# Redesigning a minibinder against a Guyparkeria winged helix-turn-helix protein

The binder covered a surface formed by helices, an adjoining loop and neighbouring strands of its target, a winged helix-turn-helix domain-containing protein from Guyparkeria. Aromatic rings and small side chains lay there among several arginines, and the 78-residue starting design placed two helices across them.

Target sequence: MQGPETRRQHSTAQAQGRSAEAQRARVLAHLRQHHRLTTIEARERLNVLHPAGRVFELRARGHRIETLWRTERDAAGNPHHVAEYVLMPGVAEVSQ

Starting design: MKKETKELLRKEVTELSDEYEEREEEVYDLYQEEVKKNGESEDAKRIYKILDIMQFAGEKMFDEFSKELKEIDKLPND

In silico complex, binder last:
């Protein structure tokens, strides 16, 4: 059932600190410290390409995260339509 | 709704998210490869535009899935 492509992808992600668990931890830590995280910040500062998936998983784990839709510039100054994720005060079930 | 159905719906959305991430990673790898060879070329910009579209569409889609799955979780189990 496990193919070489799947194993290679997992190994690469963990070697670069890209496992889903590691990414969720970075996203949650950023949100706890700064309260907000945009798609651009996730990509450029946290090395998280799929913040939508990490936020989906964090929401499933009880974290109260709201989405705002914004335009933000990347490091090169180009504008992008992005999500801004905002951690709301509330009960979280499990840290991840 | 049956508890098992709720679980299957969450499983399907979770699997879609994982596949979506893989697709985004492949496009991002193409961008990085182009930049490594030719810098921020016109091709690099076109590839990055595809990634931008994928990321924004994905963010909207999974935000909506989160809302609906939350409402489904509130339904009584059959």

All structures and effects on binding described here came from computational prediction, so they are plausible estimates and not measurements. Each round changed the best design so far, called the reference, and was compared with it.

## 1. E21M, E59R and F65H

In the binder's first helix, Glu21 lay against target His50 and formed a salt bridge with Arg54. In its second, Glu59 sat among target Thr39, Ala52, Trp69 and Ala83, hydrogen bonding to Thr39 and the Ala83 backbone, while Phe65 grazed target Phe56.

The variant scored far below the reference and could not be placed reliably on the target. Removing two acids and adding an arginine near an arginine-rich surface probably hurt, though no single change could be blamed.

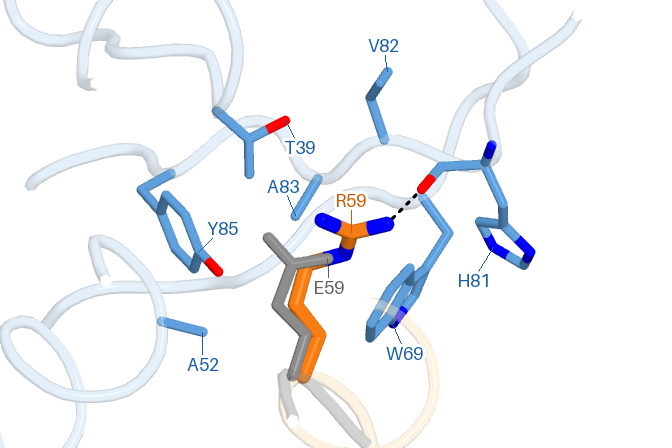
E59R beside target Thr39, Ala52, Trp69 and Ala83, with the old side chain gray, the new one orange and target residues blue. The close-ups each come from a single predicted structure, whose polar contacts are dashed; the description keeps to bonds found in a majority of the models.

## 2. Q55W

Binder Gln55, in the second helix, made hydrogen bonds to target Arg43 and the backbone of Leu49. With tryptophan there, the modelled interface improved, and this design became the reference.

Trp55 rested against the same two residues. Binder Glu59 gained a salt bridge to target Arg43 as binder Tyr48 lost its hydrogen bond to it, and first-helix contacts around target Leu49 and His50 rearranged. A broad indole ring suits both arginine's flat, charged group and leucine's hydrocarbon, which may have outweighed the lost hydrogen bonds.

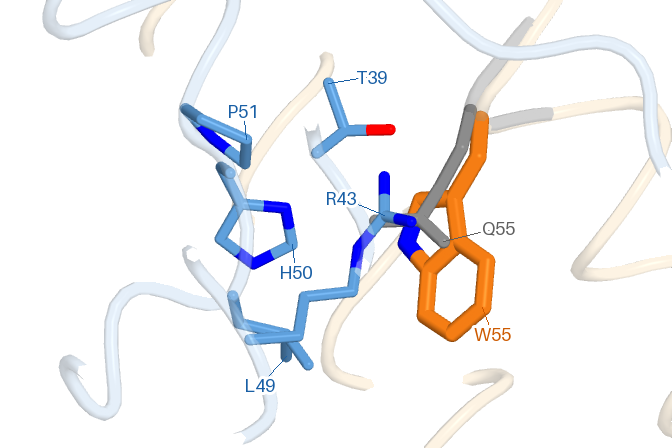
Q55W with target Arg43, Leu49 and His50.

## 3. E59Y

Binder Glu59 now paired with target Arg43 while still hydrogen bonding to Thr39 and the Ala83 backbone. Replacing it with tyrosine was predicted to weaken binding, so the reference stayed.

The ring kept the packing against target Thr39, Ala52, Trp69 and Ala83, but a hydrogen bond to Arg43 replaced the earlier polar contacts. Binder Phe56 also lost touch with target Val82. In this setting, the ring apparently did not repay those losses.

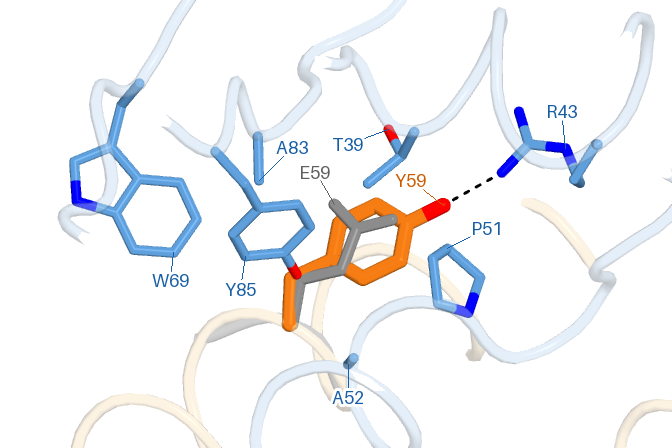
E59Y among target Thr39, Arg43, Ala52, Trp69 and Ala83.

## 4. A57I

Ala57, in the binder's second helix, had no lasting contact with the target. The isoleucine variant scored below the reference and was dropped.

Ile57 made no steady contact either, but packing was lost between binder Asp52 and target His80, and between binder Phe56 and target Val82. The bulkier, branched side chain may have disturbed its neighbours along the helix.

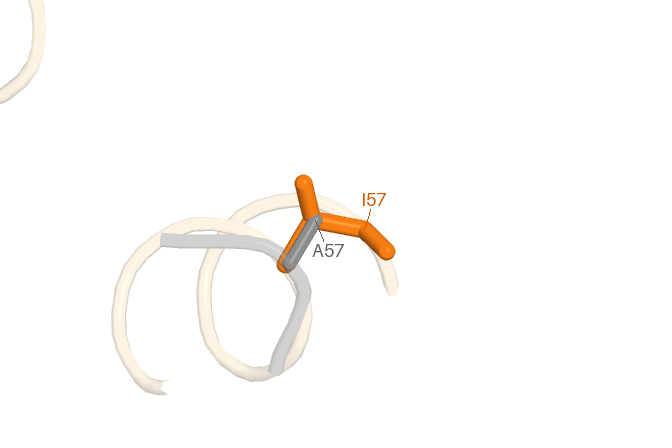
A57I, with no target residue near enough to be drawn.

## 5. W55Y

This round put tyrosine in place of binder Trp55, which lay against target Arg43 and Leu49. The modelled interface deteriorated sharply, and tryptophan was retained.

No dependable arrangement of the complex emerged, so new contacts could not be read. The smaller ring may have covered this patch less well.

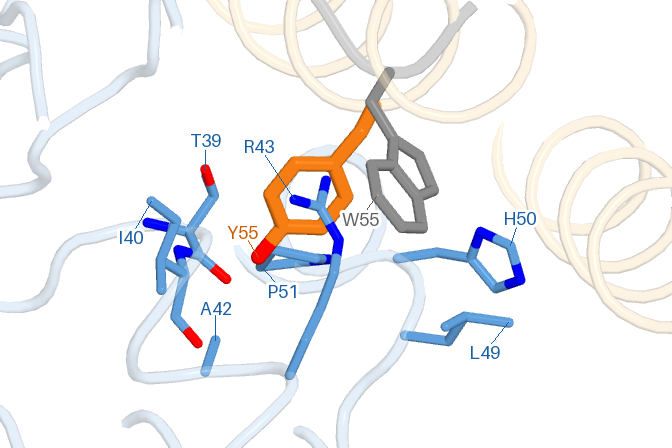
W55Y laid onto the earlier design's pose, near target Arg43, Leu49 and His50.

## 6. S66F

Binder Ser66, further along the second helix, only brushed target Phe56 and Arg59. Phenylalanine here was predicted to weaken binding and was not kept.

Phe66 reached target Ala52, Gly53 and Phe56, but the binder shifted. Although binder Arg10 and Glu21 found new contacts, Val13 left target Phe56 and Glu21 lost its salt bridge to target Arg54. Making room for the ring seemingly cost more than its packing returned.

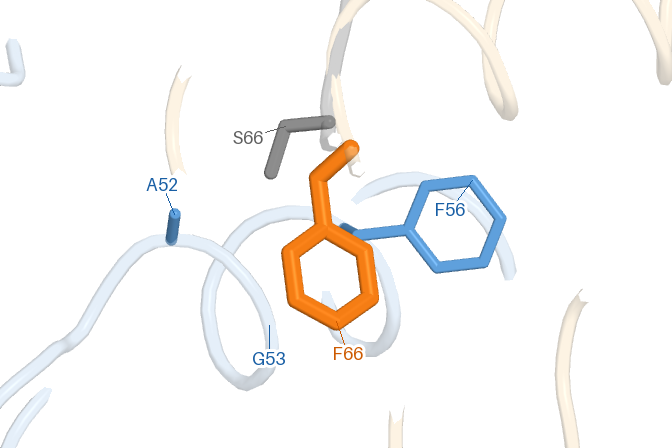
S66F by target Ala52, Gly53 and Phe56, with the old binder laid onto the new pose.

## 7. E21L

Binder Glu21 touched target His50, shared a backbone hydrogen bond with it and paired with Arg54. With leucine, the design scored far below the reference and was set aside.

Its position on the target was uncertain. Leucine offers packing but no negative charge, which suggested that the pairing with target Arg54 helped to locate the first helix.

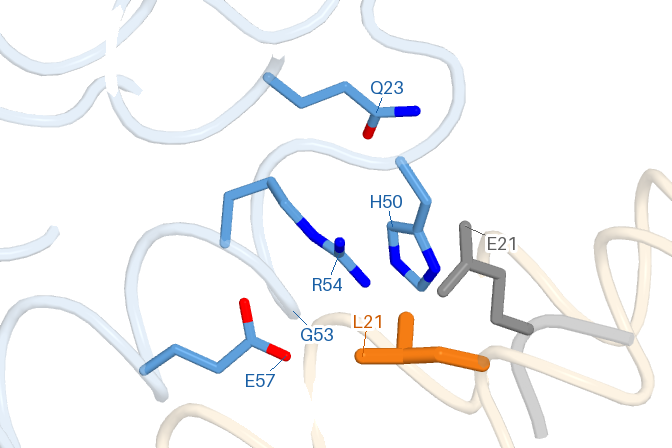
E21L with target His50, Gly53, Arg54 and Glu57.

## 8. S17M, E59Y and F62A

Binder Ser17 made slight contact with target Gly53, as did binder Phe62 with target Ala52 and Phe56. Binder Glu59 held its polar links to target Thr39, Arg43 and Ala83. Together, the changes were predicted to strengthen binding, and all three passed into the new reference.

Met17 settled against target Phe56, and Ala62 against target Ala52. Tyr59 hydrogen bonded to target Thr39 and Arg43 while packing with Thr39, Trp69, Val82 and Ala83. Binder Glu25 also gained a hydrogen bond to target His50.

Because E59Y alone had been unfavorable, its companions evidently mattered. Methionine may have added useful nonpolar contact, and trimming Phe62 may have made room for the tyrosine one helical turn away, but their effects were not separated.

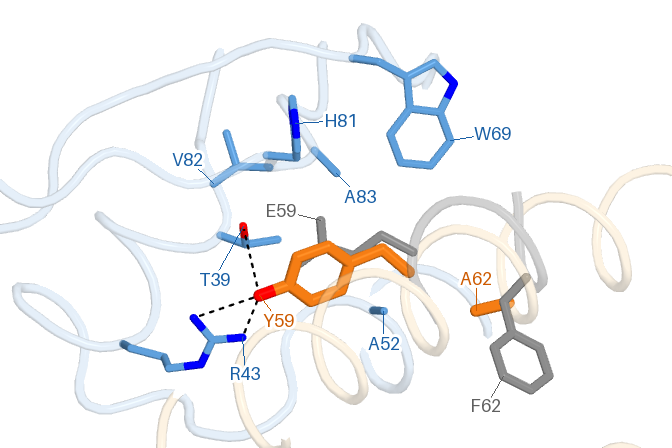
E59Y and F62A with target Thr39, Arg43, Ala52, Trp69 and Val82.

## 9. K74A

Lys74, near the binder's C terminus, had no persistent partner on the target. Alanine left predicted binding essentially unchanged, and the reference kept its lysine.

Ala74 likewise made no steady contact, although binder Tyr59 gained packing against target Arg43. The position probably lay too far outside the interface to matter much.

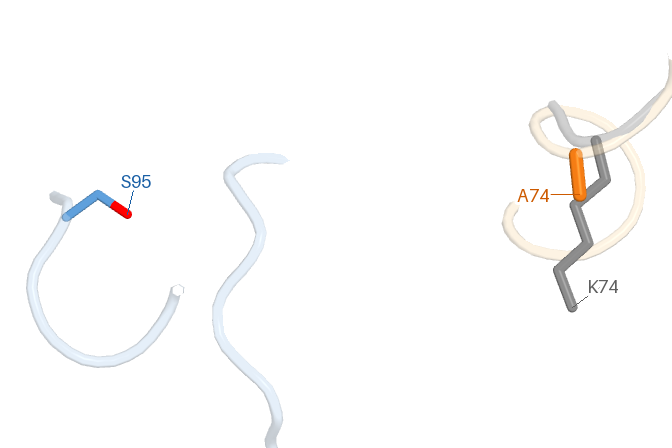
K74A near target Ser95.

## 10. T14L, E22Q and W55Y

In the binder's first helix, Thr14 skimmed target Phe56 and Glu22 had no regular target contact. Binder Trp55 leaned on target Arg43. The combination scored below the reference, and none of it was carried forward.

Leu14 packed against target Phe56, Gln22 remained uninvolved and Tyr55 still met target Arg43. These contacts did not explain the decline, though round 5 made the smaller ring at position 55 a likely contributor.

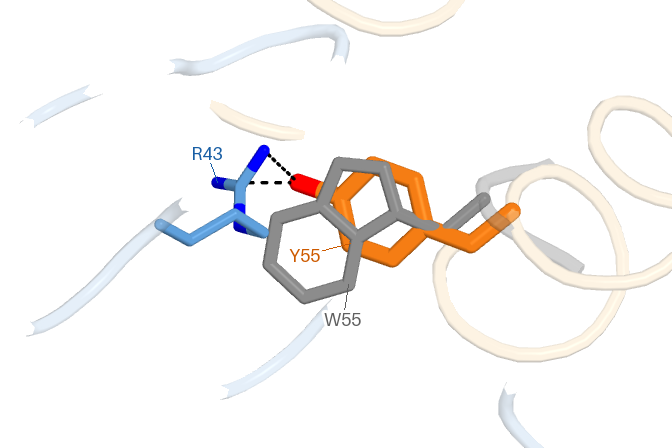
W55Y next to target Arg43.

## 11. E24W

Binder Glu24, in the first helix, hydrogen bonded to target His50. Tryptophan was predicted to weaken binding greatly, leaving the reference in place.

The prediction gave no trustworthy placement for this variant. A large ring may have crowded the target's His50 loop while also removing a hydrogen bond acceptor.

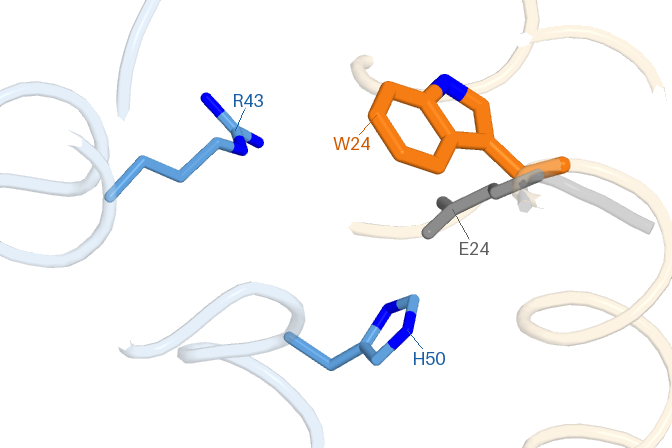
E24W laid onto the earlier design's pose, beside target Arg43 and His50.

## 12. Y59W

Binder Tyr59 combined hydrogen bonds to target Thr39 and Arg43 with packing that extended to Trp69, Val82 and Ala83. The modelled interface deteriorated markedly with tryptophan, so tyrosine stayed.

Trp59 touched target Thr39, Ala52, Trp69 and Val82, but lost the hydrogen bonds and the Ala83 contact. This site seemed to need a well-placed polar group more than extra aromatic surface.

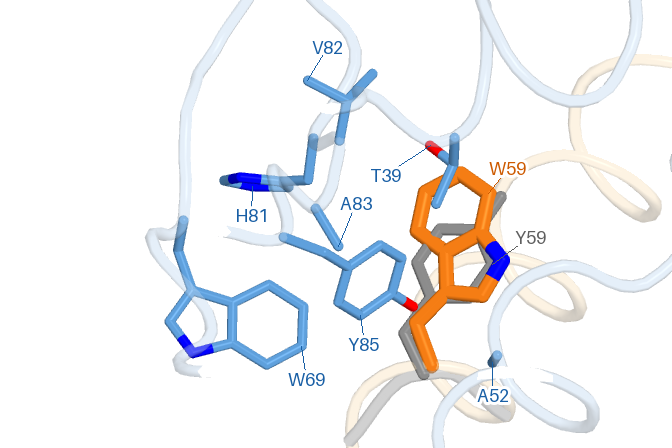
Y59W among target Thr39, Ala52, Trp69 and Val82.

## 13. E21D, E24P and Y59L

Binder Glu21 contacted target His50 and Arg54, Glu24 hydrogen bonded to target His50, and Tyr59 linked target Thr39 and Arg43 to the strands. The triple change scored far below the reference and was discarded.

The binder moved, though Asp21 preserved the packing and salt bridge. Pro24 had no steady contact, binder Glu25 traded its hydrogen bond to target His50 for a salt bridge with Arg18, and Leu59 packed without hydrogen bonding. Proline's tendency to disrupt helices and the missing tyrosine hydroxyl were both plausible causes.

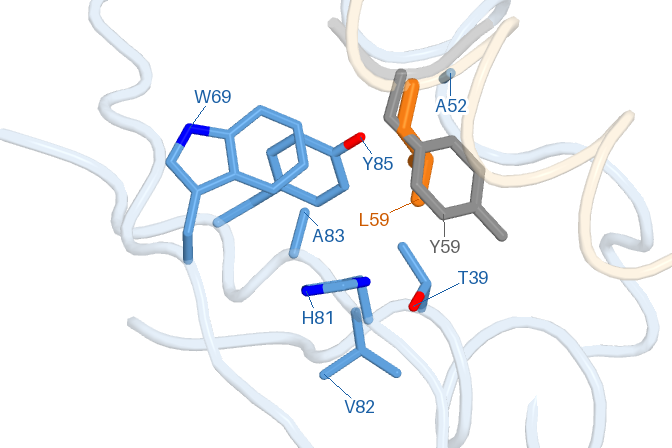
Y59L with target Thr39, Ala52, Trp69 and Ala83.

## 14. F56H, L69A and K74N

The binder's Phe56 nestled against target Trp69, His81 and Val82, and its Leu69 against the target's own Phe56. Binder Lys74 had no stable contact. Predicted binding weakened severely, and the reference stood.

The complex was too uncertain to interpret. Since position 74 had tolerated alanine, the likelier causes were the more polar ring at 56 and the shortened side chain at 69.

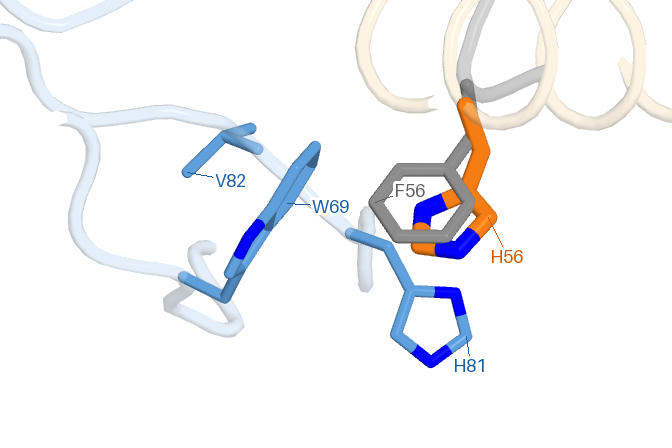
F56H facing target Trp69, His81 and Val82.

## 15. F56V

Here binder Phe56, which spanned target Trp69, His81 and Val82, was changed alone. Valine scored far below the reference and was not adopted.

Val56 reached only target His81. Binder Tyr59 also lost its packing with target Val82, as did binder Asp63 with target Trp69. The phenyl ring probably both covered the strands and helped seat the rest of the helix.

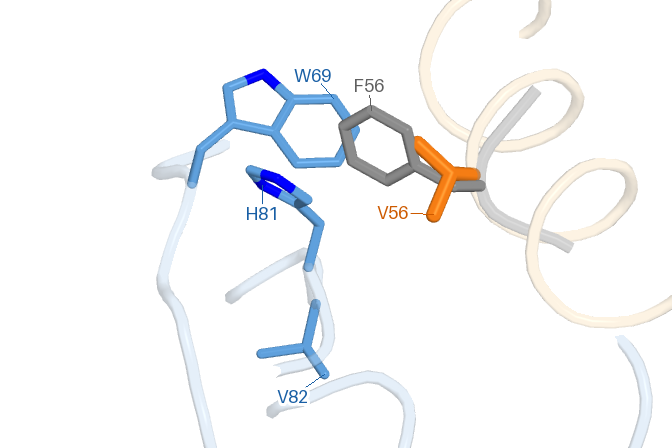
F56V beside target Trp69, His81 and Val82.

## 16. E21P, F56S and Y59F

Binder Glu21 paired with target Arg54, binder Phe56 covered the target's strands, and binder Tyr59 hydrogen bonded to target Thr39 and Arg43. With all three replaced, the modelled interface deteriorated greatly, and the changes were dropped.

No reliable bound arrangement was found. Proline in a helix, a lost charge, a lost ring and a lost hydroxyl at position 59 could each have contributed.

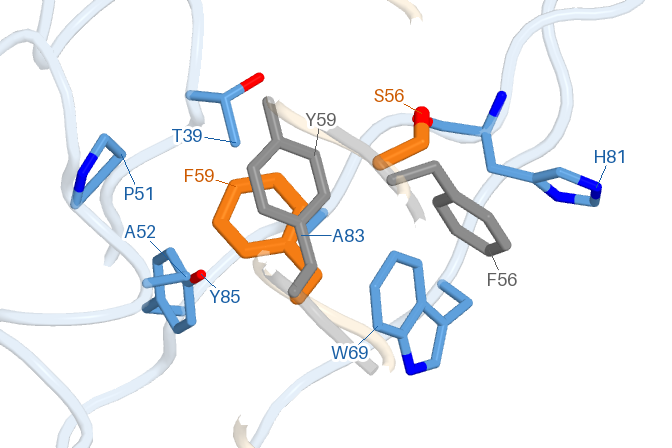
Y59F and F56S with target Thr39, Ala52, Trp69, His81 and Ala83.

## The final design

The best design was the one from round 8, carrying S17M, Q55W, E59Y and F62A. It scored far above the start, and its interface was predicted with confidence.

Final sequence: MKKETKELLRKEVTELMDEYEEREEEVYDLYQEEVKKNGESEDAKRIYKILDIMWFAGYKMADEFSKELKEIDKLPND

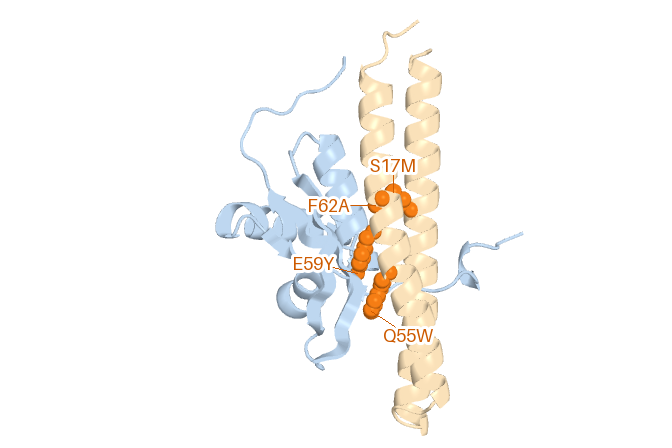
The whole final complex, with the target pale blue, the binder pale orange and side chains that differ from the start as orange spheres.

## What the target wanted from a binder

On the binder's second helix, the predictions favored tryptophan at 55 against target Arg43 and phenylalanine at 56 over target Trp69, His81 and Val82. Position 59 did best with side chains that both packed and made polar links to target Thr39 and Arg43: glutamate, or tyrosine when accompanied by Met17 and Ala62.

On the first helix, they favored an acid at 21 facing target Arg54 and a hydrogen bond partner at 24 for target His50. Nonpolar binder residues at 13, 17, 65 and 69 surrounded target Phe56 in the final model, though their individual worth was not isolated.

The predictions argued against smaller side chains at binder positions 55 and 56, tryptophan at 24 or 59, added bulk at 57 or 66, and loss of the charge at 21. Proline in the first helix also looked risky, although it was only tried alongside other changes.